# Shaping a minibinder against phosphoribosyl-ATP pyrophosphatase

The surface this binder covers combines a hydrophobic patch, helices rich in charged side chains, and loops with exposed backbone. It belongs to phosphoribosyl-ATP pyrophosphatase from Phascolarctobacterium, an enzyme of histidine biosynthesis. All structures and outcomes here come from computational prediction, not measurement.

Target sequence: MKIDFTALKFNAHGFINAIVQDAADGEVLCLAKMDGQALAKTAETGVLWLYDAGNKKAYDAAEDGAPLKVTEISTDKNGGTLLVKALPQKEGLSVFETPVWMREGSNLPVPEPDGIHGVLAELYRLICYKRKYGGEKSYTRYLFMSGQDKILKKLGEETTSTVIASKNDSKNEVLDEMSSLWYHCLVLLAYHNINPAELLATMGDKRAK

Starting binder: DEELKEFIEHYITERAFFSGKLLLKDPKVFDKFVDKLIDDFKEETGKDIKENKEEIIKELKKELKKRYGNN

Here is the predicted structure of the unmutated complex.
Amino acid sequence: MKIDFTALKFNAHGFINAIVQDAADGEVLCLAKMDGQALAKTAETGVLWLYDAGNKKAYDAAEDGAPLKVTEISTDKNGGTLLVKALPQKEGLSVFETPVWMREGSNLPVPEPDGIHGVLAELYRLICYKRKYGGEKSYTRYLFMSGQDKILKKLGEETTSTVIASKNDSKNEVLDEMSSLWYHCLVLLAYHNINPAELLATMGDKRAK
Amino acid sequence: DEELKEFIEHYITERAFFSGKLLLKDPKVFDKFVDKLIDDFKEETGKDIKENKEEIIKELKKELKKRYGNN
């Protein structure tokens, strides 16, 4: 990974603030500090290194129980803040409270997203939330805890149910079974850390001639 | 009982995300959803709740109405 350090504006204490974001689902994980040594170590190792202002030294985020594999580092327009996209190597790393409508026991309405891709994005966001923070009553959490084979089995079952609904010539049954199939497809994408936007980009005409 | 109510609430959030309004309108789709819930609850917890189907229907309709219905 290559980082142009010449455009960065370190503060008087020798560090720059970094917004750390989950690369797969866009969740903001924390606001952290990075100095020149932490940046160099991050570029060299591919894992996130941070600056400990109290001890004035760089350290691997895994030492504080936050193992993060960095996929991208960018800056704001002025070079004063970093955006670090990383894949968590364990769950539950965000320091922020979740949106109220996603929380356990919420009965608030799901926000109405714009267009069909907005619906997929919001359900994917919920699925990723439940993978990370779902309790023992979450069906989505149960699927991830059970593992890949359970997810694949459910996907196959929903495919069969969709076929049957089509043969029954019932629009509402097709809509329901197809919705359940798509849910499990999004679970599989989340299992592989693939955002639906990547799938949609692949489905779009991006082939060079 | 409280375990089942909590399961229903999470199940609707996750599994009725696309189809909540349809579940209120179509009794056949709703009945299939109830059966899926019973099967998934048994798979997750080991508990057979087929005898509680009427209670499950009542609680499901209440929650779906709250989220997707008109108060």
């Amino acid at each position: 990974m290559k980082i142009d350090f010449t455009a960065l504006k370190f503060n008087a204490h020798g560090f720059i603030n970094a917004i750390v974001q989950d690369a797969a689902d866009g969740e903001v994980l924390c606001l952290a500090k990075m100095d020149g040594q932490a940046l160099a170590k991050t570029a060299e190792t591919g894992v996130l290194w941070l600056y400990d202002a109290g001890n004035k030294k760089a350290y691997d985020a895994a030492e504080d129980g936050a193992p993060l594999k960095v996929t991208e580092i960018s800056t704001d327009k002025n070079g004063g803040t970093l955006l670090v996209k990383a894949l968590p190597q364990k769950e539950g790393l965000s320091v922020f409270e979740t949106p109220v409508w996603m929380r356990e026991g919420s009965n608030l309405p799901v926000p109405e997203p714009d267009g069909i891709h907005g619906v997929l994005a919001e359900l994917y966001r919920l699925i990723c939330y439940k993978r990370k923070y779902g309790g023992e009553k979450s069906y989505t959490r149960y699927l991830f805890m059970s593992g890949q084979d359970k997810i694949l089995k459910k996907l196959g079952e929903e495919t069969t149910s969709t076929v049957i609904a089509s043969k029954n010539d019932s629009k509402n049954e097709v809509l329901d079974e197809m919705s359940s199939l798509w849910y499990h497809c999004l679970v599989l994408l989340a299992y592989h850390n693939i955002n639906p936007a990547e799938l949609l980009a692949t489905m779009g005409d991006k082939r060079a001639k | 009982d409280e375990e089942l109510k909590e399961f229903i609430e999470h199940y609707i959030t996750e599994r009725a995300f696309f189809s909540g309004k349809l579940l209120l309108k179509d009794p056949k789709v709703f009945d299939k959803f109830v059966d899926k819930l019973i099967d998934d609850f048994k798979e997750e917890t080991g508990k057979d709740i087929k005898e509680n189907k009427e209670e499950i229907i009542k609680e499901l309709k209440k929650e779906l109405k709250k989220r997707y219905g008109n108060n």

The binder has 71 residues, so every residue numbered above 100 is the target's. Each variant is made from, and compared with, the best design so far, called the working design.

## The first helix and its neighbours

E9N replaces the binder's Glu9, which only grazes the target's Gly105. Predicted binding is essentially unchanged, and Glu9 stays. Asn9 brushes Gly105, Ser106 and Asn107, probably too lightly to matter.

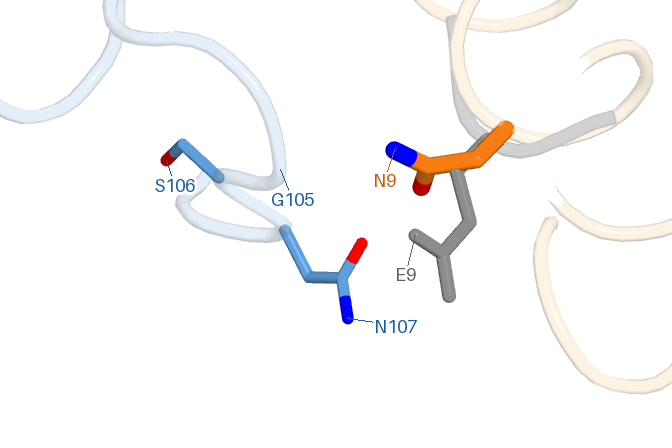
E9N, with the old side chain gray, the new one orange, and target Gly105, Ser106 and Asn107 blue. The close-ups each come from a single predicted structure, whose polar contacts are dashed; the text counts only contacts that most of the models share.

F18V shrinks a binder loop residue that rests against Val119, Leu123 and Ser179. The change is predicted to be harmless, but is not kept. Val18 retains only Ser179, and the contacts do not explain why the lost packing costs so little.

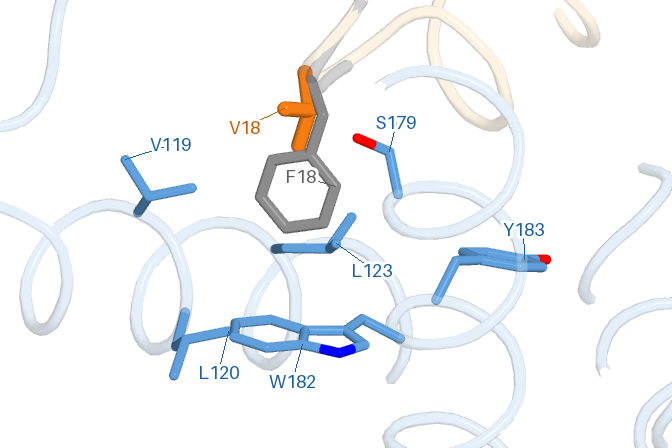
F18V among target Val119, Leu123, Ser179 and Trp182.

E3K and E63D come together. Glu3 lies against the target's Lys137, while Glu63 has no steady partner. Predicted affinity holds level, and neither is adopted. Lys3 skims Lys137 and Asp63 skims Asn107, while the binder's Glu6 gains a salt bridge to Lys137 that may compensate.

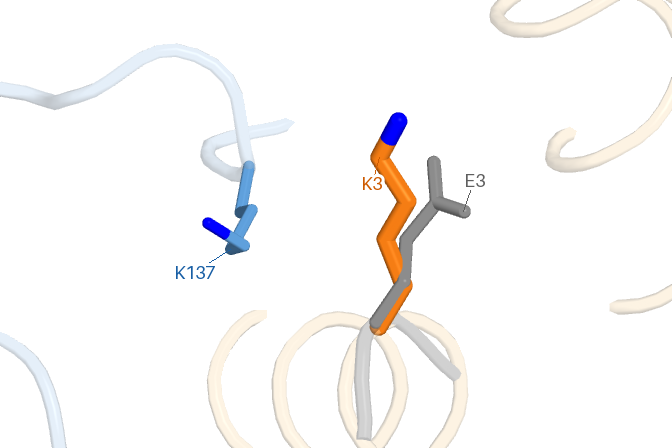
E3K beside target Lys137.

H10I replaces a histidine that hydrogen-bonds to Glu104 and packs against it and Lys137. The result is a predicted gain, and Ile10 enters the working design. It touches Glu104, Lys137 and Ser138, and the binder's Glu6 and Phe7 also engage Lys137. Better packing on this loop plausibly outweighs losing both the hydrogen bond and Arg15's salt bridge to Glu158.

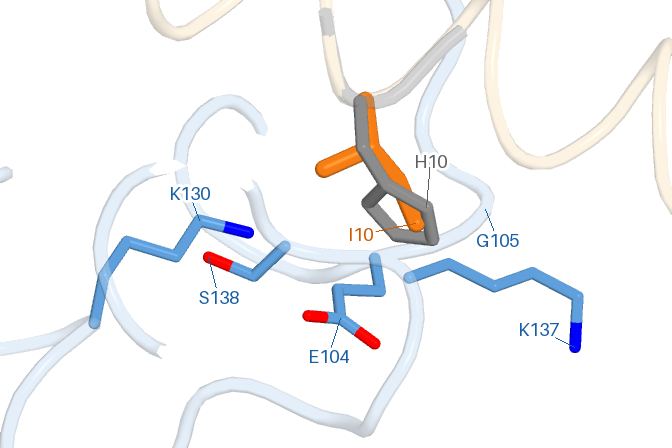
H10I near target Glu104, Lys137 and Ser138.

## The target loop around Val110

E9N returns alongside R67K and N71Y. Glu9 grazes Gly105 and Asn107, Arg67 grazes Ser106 and Asn107, and Asn71 makes no lasting contact. Predicted binding is stronger, and all three are carried forward.

Asn9 hydrogen-bonds to the backbone of Gly105 and Ser106, and Lys67 to that of Ser106 and, through its own backbone, Val110. Tyr71 lies on Pro109, Pro111 and Glu112 and bonds to Val110's backbone. Exposed peptide groups suit polar partners, and prolines suit aromatic rings, which may explain the gain. E9N alone was neutral earlier, and no single change can take the credit.

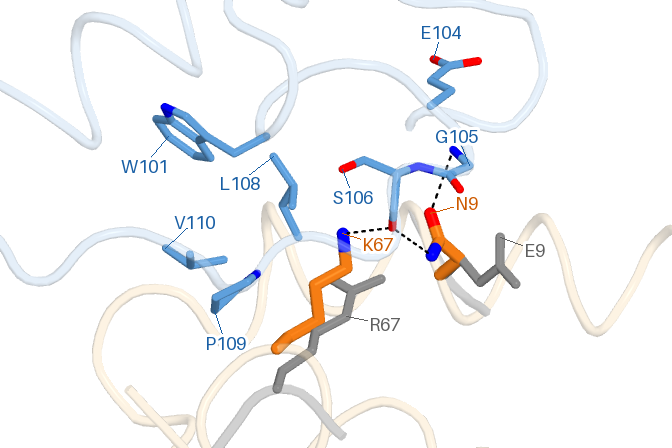
R67K and E9N along target Gly105, Ser106 and Val110.

## The central patch and its charged rim

Y11I, L22Y and E43D alter three separate contacts: Tyr11 on Tyr139, Leu22 on Asn172 and Asp176, and Glu43 on Tyr142 with salt bridges to Lys150 and Lys154. Predicted affinity falls sharply, and the set is dropped. The binder can no longer be placed reliably, so no contact identifies the cause.

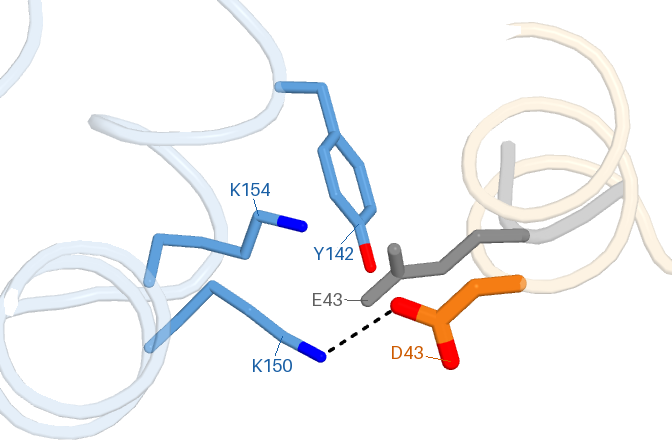
E43D near target Tyr142, Lys150 and Lys154.

E14K is paired with K66Y. Glu14 forms a salt bridge with Lys130 and hydrogen-bonds to Ser138, Thr140 and the backbone of Tyr139 and Thr140; Lys66 bonds to Asn107. A large predicted loss rules the pair out. The binder's position becomes uncertain. A positive charge in a site arranged around a carboxylate is the likely problem, though K66Y may contribute.

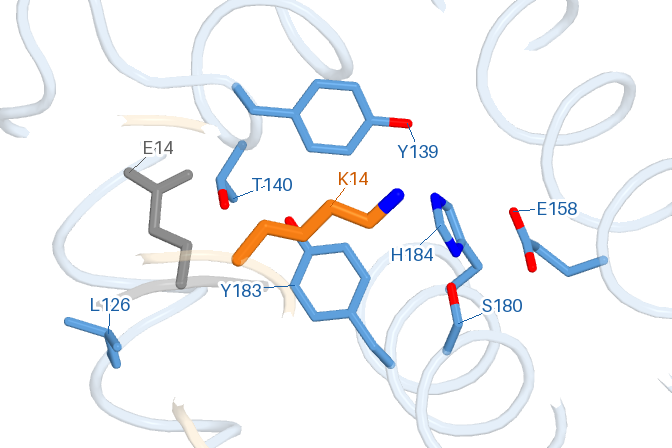
E14K near target Tyr139, Thr140 and Tyr183.

F17L removes a ring that contacts Trp101, Val110, Pro113, Glu122 and Leu123. Predicted binding is far weaker, so Phe17 stays. Leu17 reaches only Val110 and Leu123, while Thr13 loses Trp101 and Phe18 loses Trp182. This pocket seems to need the breadth of the ring as well as its hydrophobicity.

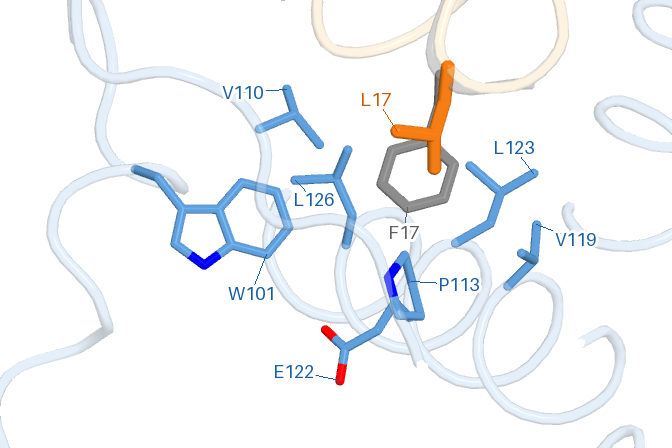
F17L among target Trp101, Val110, Pro113 and Leu123.

T13I enlarges the threonine resting on Trp101. It is predicted to be very harmful and is discarded. Ile13 has no steady target contact, Asn9 lets go of Gly105, and Glu6 loses its salt bridge. The added bulk may shift how the first helix sits.

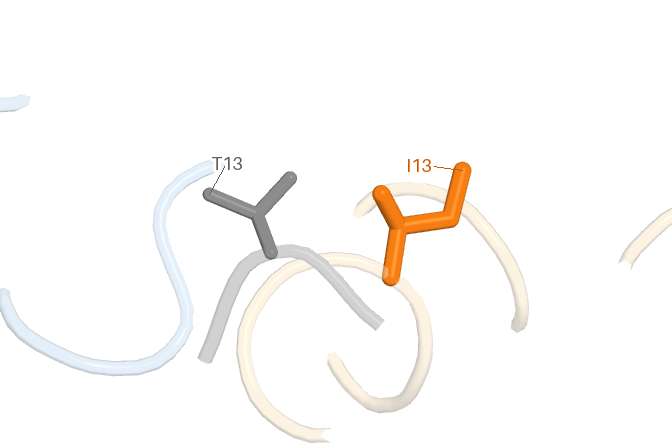
T13I, with the old binder laid onto the new pose.

The next variant combines R15N, F18L and N70W. Arg15 lies against Tyr139 and Tyr183 and hydrogen-bonds to Ser180; Phe18 touches Val119, Leu123, Ser179 and Trp182; Asn70 has no steady partner. Predicted affinity falls steeply, and none is kept.

Asn15 retains only Tyr139, and Leu18 touches Leu120, Leu123 and Ser179. Trp70 adds packing from Val110 to Pro113 without rescuing the variant. Because position 18 tolerated valine earlier, losing Arg15 is the likelier cause.

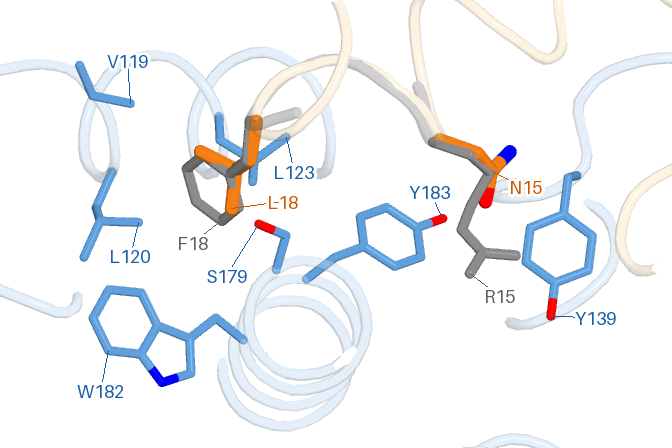
F18L and R15N near target Leu123, Tyr139, Ser179 and Tyr183.

I10H, D26R and K32H are made together. Ile10 contacts Glu104, Lys137 and Ser138, Asp26 hydrogen-bonds to Asn172, and Lys32 brushes Asn168 and Glu173. The trio is predicted to diminish binding greatly and is set aside. His10 bonds to Glu104 and His32 to Glu177, but Arg26 touches Asn172 without a hydrogen bond. Glu6, Asn9 and Thr13 also lose interactions, so undoing H10I probably accounts for some of the damage.

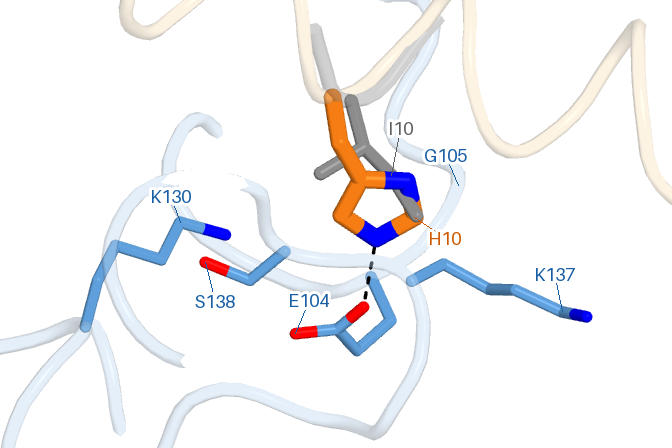
I10H near target Glu104, Lys137 and Ser138.

## Around the target's Tyr139 and Tyr142

S19D and E44M replace a serine that hydrogen-bonds to Asp176 and a glutamate resting on Tyr142. Predicted affinity rises, and both join the working design. Met44 spreads across Lys137, Tyr139 and Tyr142, where aromatic faces should suit its flexible, nonpolar chain. Asp19 packs against Ser179 but sits near the like charge of Asp176. Methionine therefore looks the likelier contributor, although neither change is tested alone.

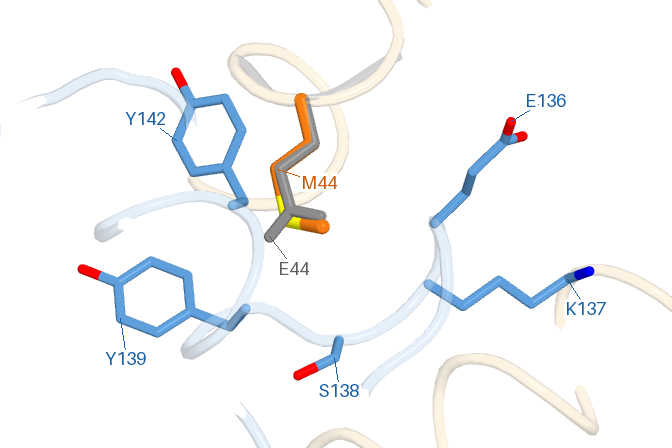
E44M beside target Lys137, Tyr139 and Tyr142.

M44K puts a charge in place of that methionine on Lys137, Tyr139 and Tyr142. Predicted binding is weaker, and Met44 remains. Lys44 bonds to the backbone of Glu136 and still touches Lys137 and Tyr142, but leaves Tyr139. Nonpolar packing appears to be worth more here than the added hydrogen bond.

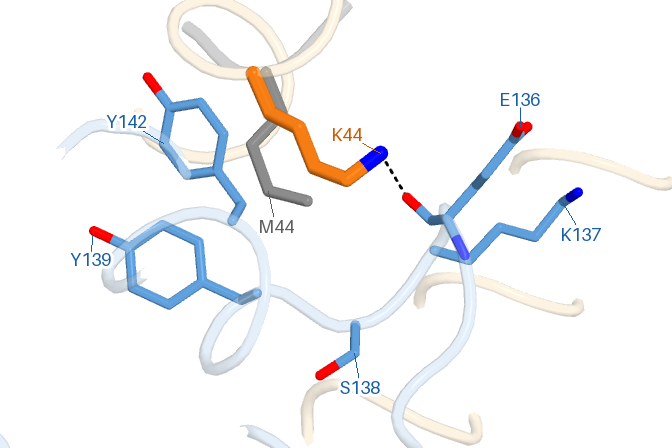
M44K beside target Glu136, Lys137, Tyr139 and Tyr142.

## Along the first helix and the adjoining loop

N9E and R15F exchange Asn9, bonded to the backbone of Gly105 and Ser106, and Arg15, which meets Tyr139, Tyr183 and Ser180. The predicted loss is large, and both are rejected. Glu9 bonds only to Gly105. Phe15 touches both tyrosines and His184 but cannot hydrogen-bond to Ser180. Packing alone may not replace arginine, though N9E could share the blame.

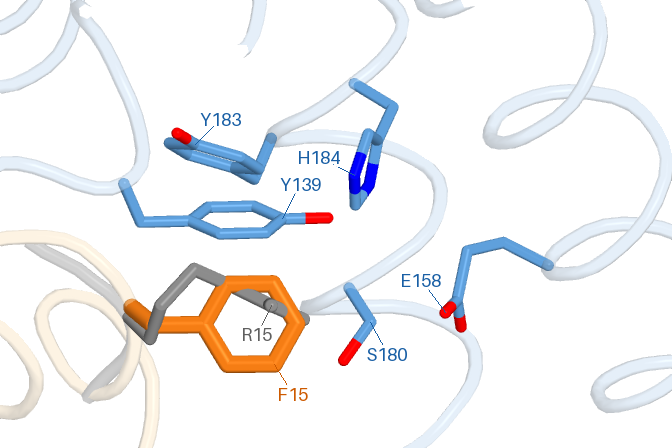
R15F among target Tyr139, Ser180, Tyr183 and His184.

E14I and L23P remove the carboxylate held by Lys130 and the Ser138 to Thr140 loop, plus a leucine that just reaches Asp176. Predicted binding is much weaker, and the working design stands. No dependable arrangement of the complex emerges. Isoleucine cannot make glutamate's polar bonds, and proline may disrupt the second helix; either could be responsible.

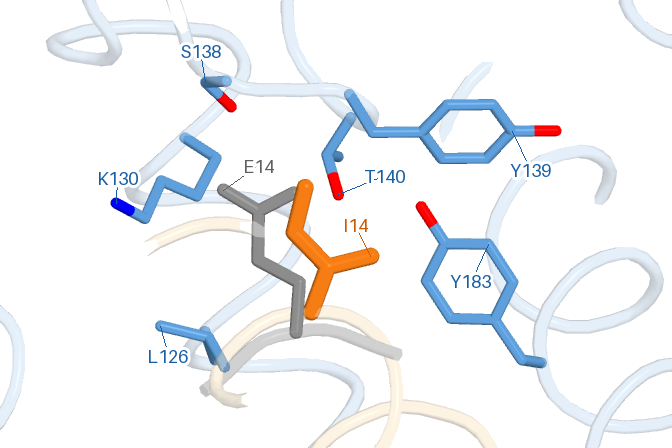
E14I, laid onto the earlier design's pose, near target Lys130, Ser138 and Thr140.

E14A, R15V and K66Y replace the same glutamate, the arginine bonded to Ser180, and the lysine bonded to Asn107. Together they are predicted to be severely harmful and are not retained. Again the binder's placement is uncertain, plausibly because small nonpolar residues cannot supply the hydrogen bonds of positions 14 and 15.

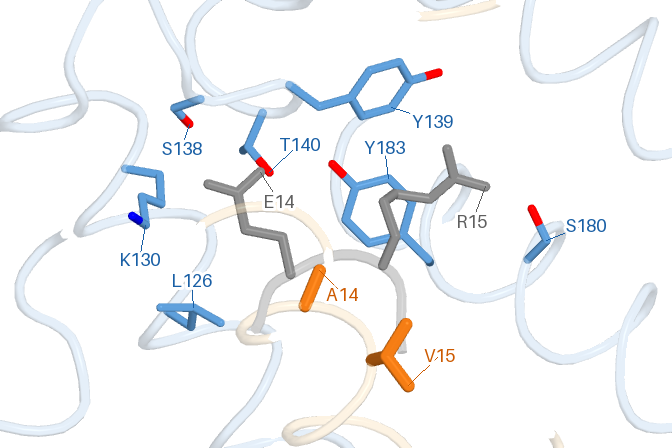
E14A and R15V, laid onto the earlier design's pose, near target Lys130, Tyr139 and Ser180.

E3K, now alone, reverses the charge lying against Lys137. There is no appreciable predicted gain or loss, so Glu3 stays. Lys3 also packs against Lys137, suggesting that charge matters little at this position.

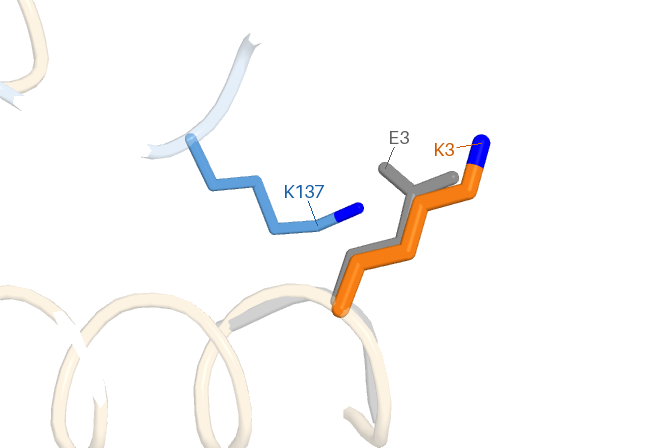
E3K next to target Lys137.

N9Q and F17L lengthen the amide bonded to Gly105 and Ser106 and remove the ring from the Trp101 pocket. Predicted affinity falls, and neither is kept. Gln9 only skims Gly105 and Asn107, while Leu17 again holds just Val110 and Leu123. The earlier F17L result suggests that an underfilled pocket is the main cause.

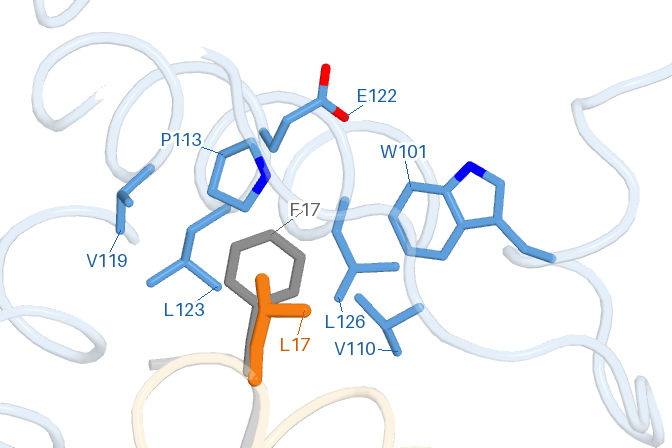
F17L among target Trp101, Val110, Val119 and Leu123.

## The whole interface

The best design carries E9N, H10I, S19D, E44M, R67K and N71Y, and its predicted binding is far stronger than the starting binder's.

Final sequence: DEELKEFINIYITERAFFDGKLLLKDPKVFDKFVDKLIDDFKEMTGKDIKENKEEIIKELKKELKKKYGNY

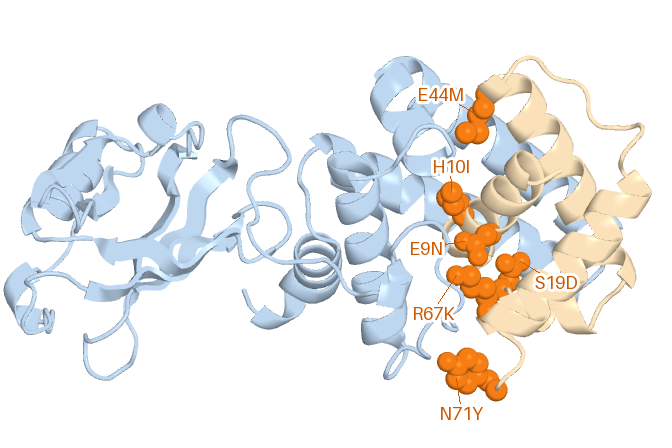
The final complex, with the target pale blue, the binder pale orange, and side chains that differ from the start as orange spheres.

The predictions favor a broad aromatic ring at binder position 17 and threonine over isoleucine at 13, both against the target's Trp101. They also favor Glu14 for Lys130 and the Ser138 to Thr140 loop, and Arg15 for Tyr139, Ser180 and Tyr183, although these two are only ever changed alongside other residues.

Around that center, the preference is for nonpolar side chains at 10 and 44, and for Asn9, Lys67 and Tyr71 as a group along the target's Gly105 to Glu112 loop. Position 3 tolerates either charge, and position 18 tolerates valine in the starting design. The changes to avoid are shrinking Phe17, putting a bulkier hydrophobic residue at 13, placing lysine at 44, and giving up the polar bonds of Glu14 and Arg15.